User: The target is an ATPase with chaperone activity from Burkholderiales.

Target sequence: MADSQIDVPPSFVALYLPPGRLKPTLPREALIARHEFCEDLANLLVETARETIFRLGIAEIDVLERCERGLHLGDPPPVSREEGRWVVRRLAELMGWEDPGPLPVGGRTDEAAAGDLPRTPG

Starting nanobody, numbered sequentially: EVQLVESGGGLVQPGGSLTLSCAASGSIAGAVLEAWYRQAPGKKRELVAGILRGGSLDYADSVKGRFTISRDNAKNSVYLQMNSLRAEDTAVYYCAVYSILGDNSEHWGQGTLVTVSS

Modelled complex:
Amino acid sequence: MADSQIDVPPSFVALYLPPGRLKPTLPREALIARHEFCEDLANLLVETARETIFRLGIAEIDVLERCERGLHLGDPPPVSREEGRWVVRRLAELMGWEDPGPLPVGGRTDEAAAGDLPRTPG
Amino acid sequence: EVQLVESGGGLVQPGGSLTLSCAASGSIAGAVLEAWYRQAPGKKRELVAGILRGGSLDYADSVKGRFTISRDNAKNSVYLQMNSLRAEDTAVYYCAVYSILGDNSEHWGQGTLVTVSS
Repeated sequence: MADSQIDVPPSFVALYLPPGRLKPTLPREALIARHEFCEDLANLLVETARETIFRLGIAEIDVLERCERGLHLGDPPPVSREEGRWVVRRLAELMGWEDPGPLPVGGRTDEAAAGDLPRTPG
Repeated sequence: EVQLVESGGGLVQPGGSLTLSCAASGSIAGAVLEAWYRQAPGKKRELVAGILRGGSLDYADSVKGRFTISRDNAKNSVYLQMNSLRAEDTAVYYCAVYSILGDNSEHWGQGTLVTVSS
């Protein structure tokens, strides 16, 4: 396929580009569609993020953490963990908030947070 | 309070078509994602199709080109058009709606059975 028409930001392409590889693990059309889905999702969250700050008076980082947990409530969730972090970082950018950074790596973090957090339907 | 009512399931022959409907009673104004899931006997539940409030779509690879999700905001309803049905599409299909932010939750329908069989 032609590689001359890439509409997807490098930050999103990186989610599907293993180290040392020249092409993503998804076909171009699928990569574009996933990016559009995640971008639209981030934009949908702008207004409710603003309302949540106003209503609860909690810190911006706490709103971002709530968003990330909510993105993973489905069974199965509609986005991967990597996509969820991308959405939350994009939301922070749209809001002018401090970037929460990439997913933690190494052996001391996600396991406890992911496994211990309650899932709260309703 | 939101309740989701699914309809349209039934018995159909391979190659046939069905339209599933999910009507919401009550306000879903806070929802950002509406989705169809399915679970076949002895299998894990899988996401079949999703539609964001902004209109962006997501489909499982196994149904791309055969299934179409759509929304009718006037009727407060979400649809799944299923074409070219195969035996492996046999499952209980569930409609789900959820918000991402806040203390909210997933709302699920009761499920509707689709059986694809000669």

Model: Every structure and binding verdict here is computed, not measured.

User: Characterise the effect of swapping the binder's glycine 55 to lysine and glutamate 106 to arginine.

Model: Unfavourable: predicted binding suffers, so the starting design remains the parent. Lys55 gains a salt bridge to target Asp40, but Arg106 gives up glutamate's contact with target Leu73 and its hydrogen bond to the Gly74 backbone.

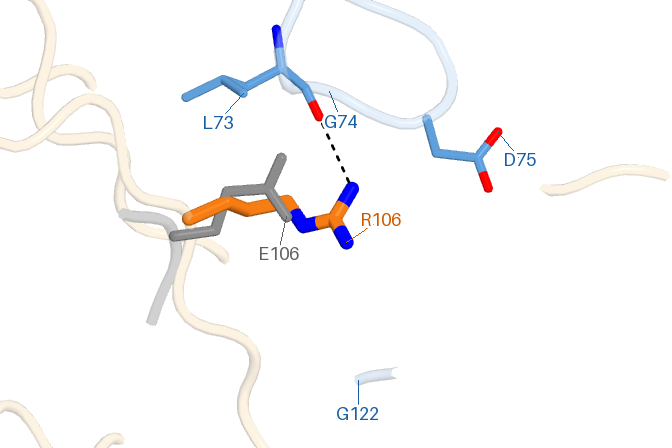
Glutamate 106 to arginine near target Leu73, Gly74 and Asp75, with the old side chain gray, the new orange and the target blue. Each close-up shows one of several predicted models, with close polar atoms joined by dashes; the text follows the consensus of the predictions, so the two can differ.

User: Would leucine 101 to phenylalanine with glycine 102 to arginine make a stronger or weaker candidate?

Model: Neither; predicted binding seems equivalent, and the parent stays. Leu101 touches target Thr48, Ala49, Arg66 and Cys67, whereas phenylalanine keeps only Thr48. New hydrogen bonds from binder Arg102 and Asn104 to target Arg66 may compensate.

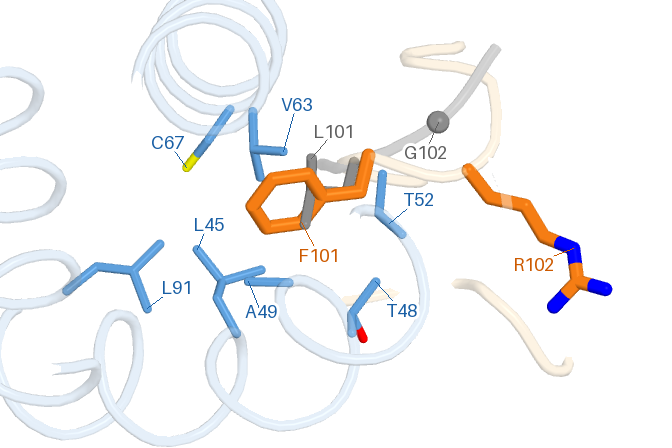
Leucine 101 to phenylalanine and glycine 102 to arginine, near target Thr48, Ala49 and Cys67.

User: Do isoleucine 100 to histidine and asparagine 104 to tyrosine undermine what the parent does well?

Model: Yes, predicted binding falls sharply. Ile100 nestles against target Leu45, Cys67, Gly70 and Leu71, a largely nonpolar patch where the more polar histidine finds no lasting hold. Tyr104 reaches target Gly70 and Leu73, but the binder shifts position.

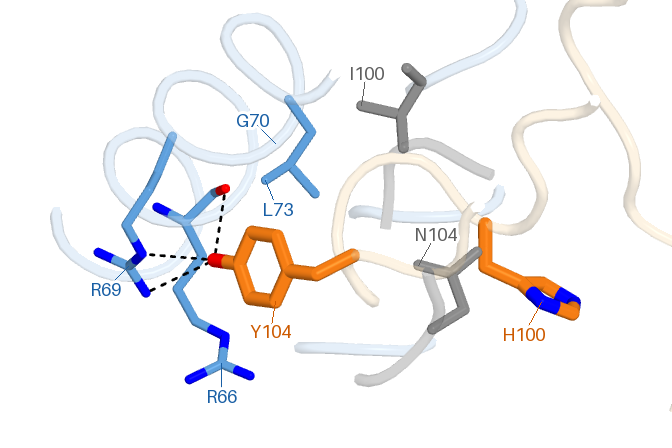
Isoleucine 100 to histidine and asparagine 104 to tyrosine near target Gly70 and Leu73, with the old binder overlaid on the new pose.

User: Where does leucine 52 to isoleucine with isoleucine 100 to threonine stand against the parent?

Model: Far behind in predicted binding. The parent's Leu52 lies against target Phe37, Asp40, Leu41 and Leu44. Reshaping it while making position 100 smaller and more polar may disturb two hydrophobic anchors, but no reliable pose emerges to show how.

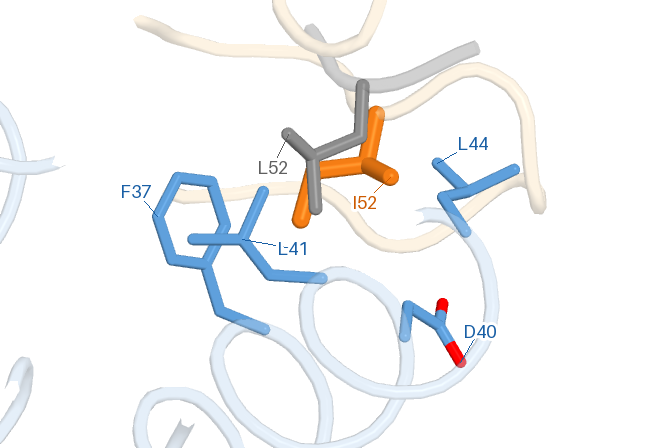
Leucine 52 to isoleucine, near target Phe37, Asp40, Leu41 and Leu44.

User: What happens if we go with leucine 101 to tyrosine and serine 105 to isoleucine?

Model: Predicted binding gets weaker. Tyr101 leaves leucine's site to hydrogen-bond with target Glu51, probably a poor exchange for nonpolar packing. Ile105, like the serine, makes no lasting contact.

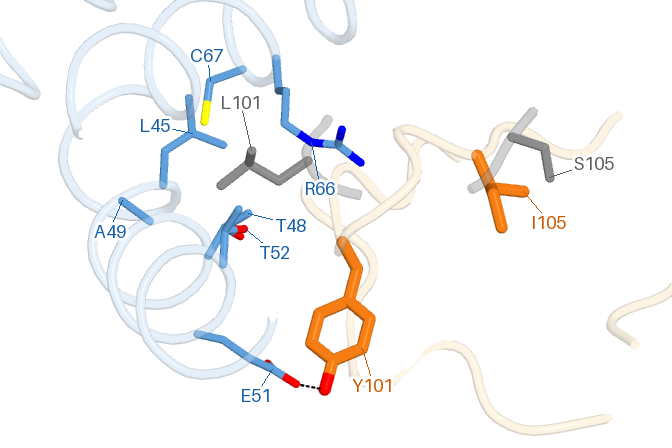
Leucine 101 to tyrosine and serine 105 to isoleucine, near target Thr48, Glu51 and Arg66.

User: How do aspartate 58 to valine and leucine 101 to phenylalanine alter recognition of the target?

Model: Predicted recognition worsens greatly. Val58 still touches target Phe37 but, being uncharged, loses the salt bridge to Arg34. Phe101 keeps most of leucine's contacts here, so the bridge is a plausible factor, though neither swap is tested alone.

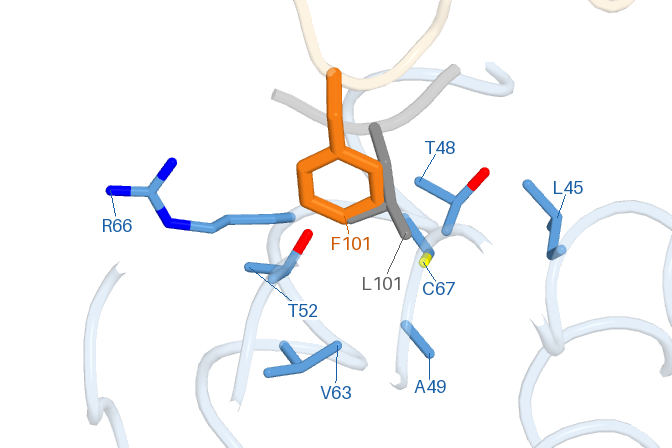
Leucine 101 to phenylalanine, near target Thr48, Arg66 and Cys67.

User: Characterise the effect of glycine 54 to arginine with aspartate 58 to glycine.

Model: Very unfavourable: predicted binding suffers heavily. Arg54 makes fuller contact with target Leu44, while Gly58 loses the bridge to target Arg34 and only grazes Phe37. Both candidates lacking Asp58 fare badly, suggesting that its charge matters.

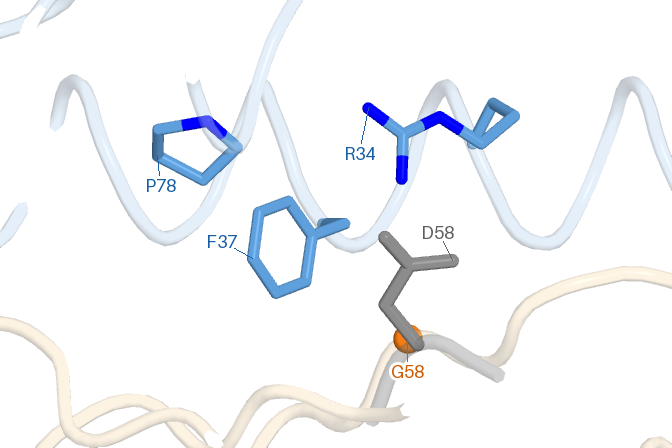
Aspartate 58 to glycine, near target Arg34 and Phe37.

User: Is a candidate with arginine 53 to serine and serine 105 to tyrosine stronger or weaker?

Model: Weaker, the prediction suggests. The short Ser53 hardly reaches target Leu44, which arginine rests against. Tyr105 picks up target Leu73, but binder Glu106 loses it, so that contact merely changes hands.

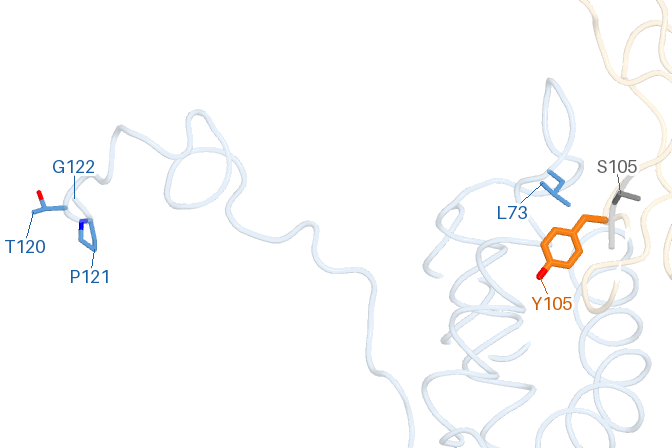
Serine 105 to tyrosine, near target Leu73.

User: Do serine 56 to threonine and glutamate 106 to tyrosine undermine the parent's strengths?

Model: No, they build on them: predicted binding improves, and this candidate becomes the parent. Thr56 keeps the hydrogen bond to target Asp40 and, with an extra methyl group, also touches Glu36 and Phe37. Tyr106 trades a hydrogen bond to target Gly74 for packing there, while keeping Leu73. Either swap could be responsible.

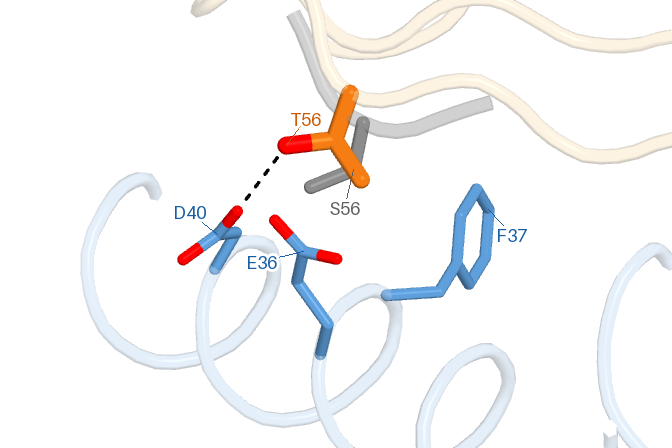
Serine 56 to threonine, near target Glu36, Phe37 and Asp40.

User: Where does threonine 56 to lysine with leucine 101 to tyrosine stand against this parent?

Model: Far behind, by prediction. Lys56 forms a salt bridge with target Asp40 but loses Phe37. Tyr101 again abandons leucine's site, only brushing target Arg55, perhaps because its hydroxyl-bearing ring fits that site poorly.

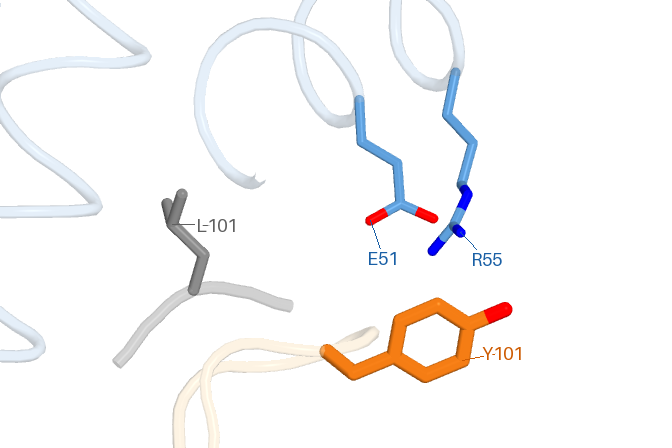
Leucine 101 to tyrosine near target Glu51 and Arg55, with the old binder overlaid on the new pose.

User: What happens to binding with serine 99 to phenylalanine and serine 105 to proline?

Model: It is predicted to improve, and both swaps join the parent. Neither serine has a stable target contact, whereas Pro105 rests on target Leu73 and Phe99 skims Thr48. Proline might also stiffen the CDR3 loop, but the two contributions cannot be separated.

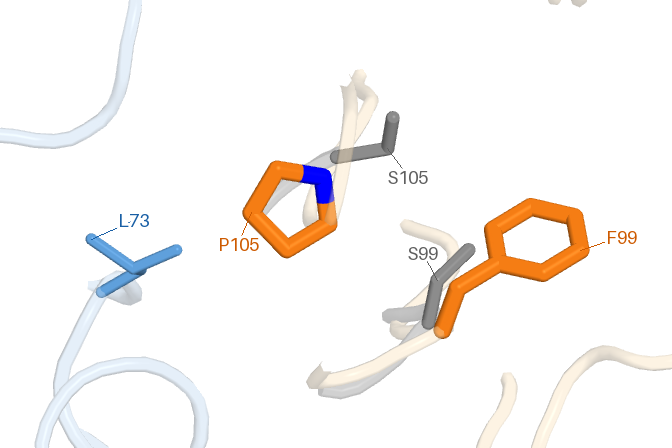
Serine 99 to phenylalanine and serine 105 to proline, with target Leu73.

User: How do leucine 52 to tyrosine and leucine 101 to histidine alter recognition?

Model: Modelled recognition becomes much worse. The binder cannot be placed with confidence, so its new contacts are unknown. Both leucines normally sit against target helices, where rigid, more polar rings may fit badly.

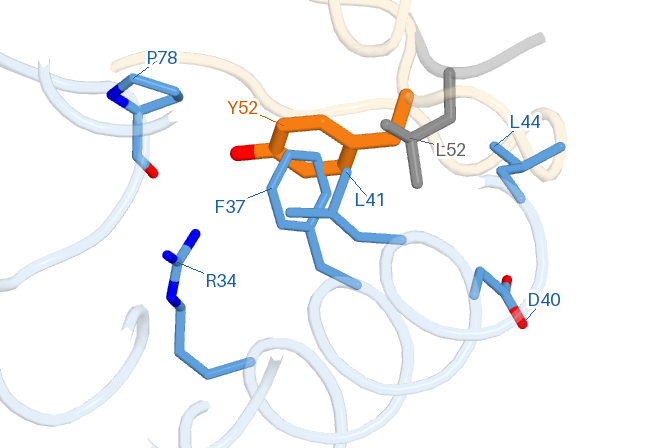
Leucine 52 to tyrosine, overlaid on the parent's pose near target Phe37, Leu41 and Leu44.

User: Characterise the effect of leucine 52 to phenylalanine with tyrosine 106 to arginine.

Model: Strongly unfavourable for predicted binding, with no trustworthy pose. Phenylalanine is nonpolar, so position 52 may need leucine's shape as well as its greasiness. However, the candidate also removes the tyrosine that covers target Leu73 and Gly74.

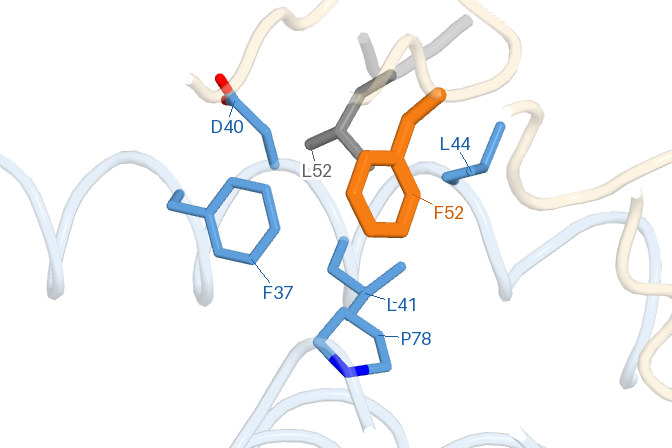
Leucine 52 to phenylalanine, near target Phe37, Leu41 and Leu44.

User: Would tyrosine 98 to arginine with histidine 107 to asparagine be stronger or weaker?

Model: Weaker, as modelled. Tyr98 hydrogen-bonds to the target's Gly74 backbone and lies against Gly74 and Pro78. Arginine keeps Pro78 but bonds to the target's Leu73 backbone instead, and binder Tyr37 and Arg45 lose contacts with target Asp75. Position 107 makes no stable contact either way.

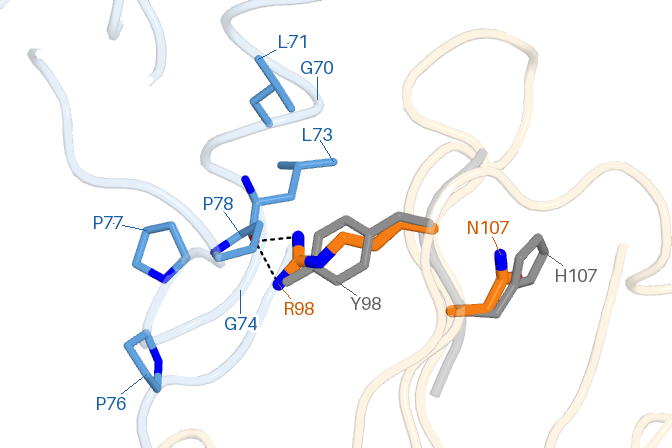
Tyrosine 98 to arginine and histidine 107 to asparagine, near target Leu73, Gly74 and Pro78.

User: Do valine 32 to tyrosine and leucine 52 to tyrosine undermine the parent?

Model: Yes, predicted binding drops steeply. Both original side chains touch target Leu44, and two large rings could crowd that spot. Without a dependable pose, this remains conjecture.

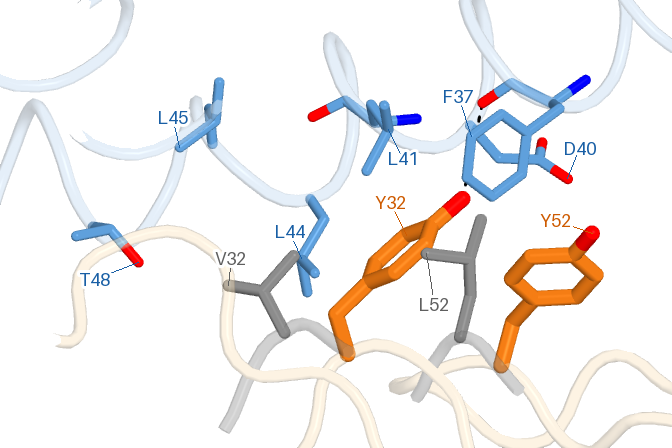
Valine 32 to tyrosine and leucine 52 to tyrosine, near target Phe37, Leu41 and Leu44.

User: Where does threonine 56 to proline with tyrosine 98 to asparagine stand?

Model: Behind the parent in predicted binding. Pro56 has no hydroxyl to bond with target Asp40 and also loses Phe37. Asn98 finds a hydrogen bond to the target's Gly70 backbone but forfeits tyrosine's contacts with Gly74 and Pro78.

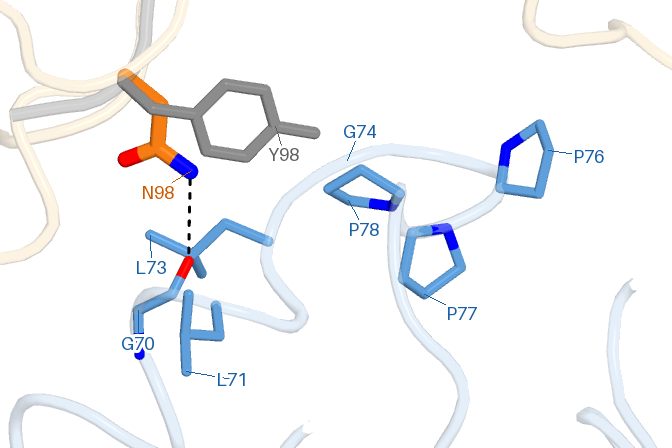
Tyrosine 98 to asparagine, near target Gly70, Gly74 and Pro78.

User: What happens if we go with arginine 53 to leucine and tyrosine 106 to glutamate?

Model: Binding is expected to weaken. Leu53 still touches target Leu44, and Glu106 regains its hydrogen bond to target Gly74, so the local contacts explain little. Elsewhere, binder Tyr37 loses target Asp75, and binder Tyr98 loses target Pro78.

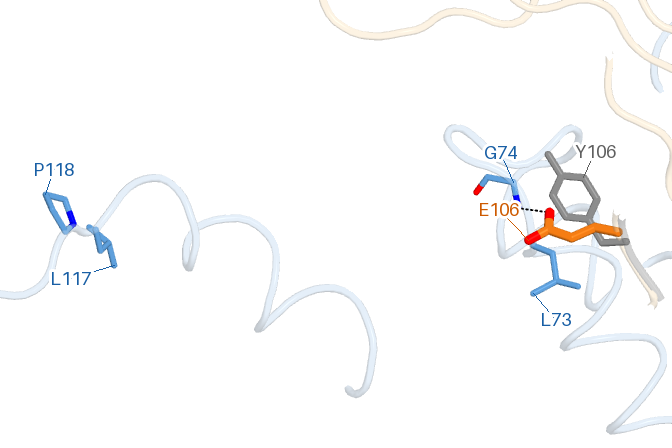
Tyrosine 106 to glutamate, near target Leu73 and Gly74.

User: Which candidate is best overall, and what does this target want?

Model: The best combines serine 56 to threonine, serine 99 to phenylalanine, serine 105 to proline and glutamate 106 to tyrosine. Its predicted binding is far better than the starting design's, and its interface is modelled with confidence.

Its sequence: EVQLVESGGGLVQPGGSLTLSCAASGSIAGAVLEAWYRQAPGKKRELVAGILRGGTLDYADSVKGRFTISRDNAKNSVYLQMNSLRAEDTAVYYCAVYFILGDNPYHWGQGTLVTVSS

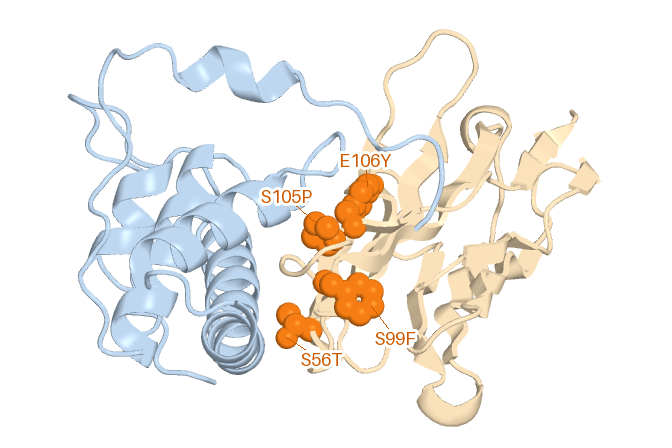
The whole complex, with the target pale blue, the binder pale orange and side chains that differ from the start as orange spheres.

Because the swaps come in pairs, preferences at single positions are inferences. The predictions favour aliphatic binder side chains against the target's helices: Leu52 on target Phe37, Leu41 and Leu44, Ile100 on target Leu45 and Leu71, and Leu101 on target Thr48 and Cys67. Beside these, they favour an acidic Asp58 facing target Arg34 and a small, hydroxyl-bearing Thr56 facing target Asp40. Along the target's loop from Leu73 to Pro78, they favour the rings of binder Tyr98, Pro105 and Tyr106, supported by framework Tyr37, Arg45 and Leu47.

They argue against aromatic or beta-branched replacements for binder Leu52, polar residues at 100, tyrosine or histidine at 101, and removing the charge at 58. They also discourage accepting a new salt bridge or hydrogen bond at the cost of established packing.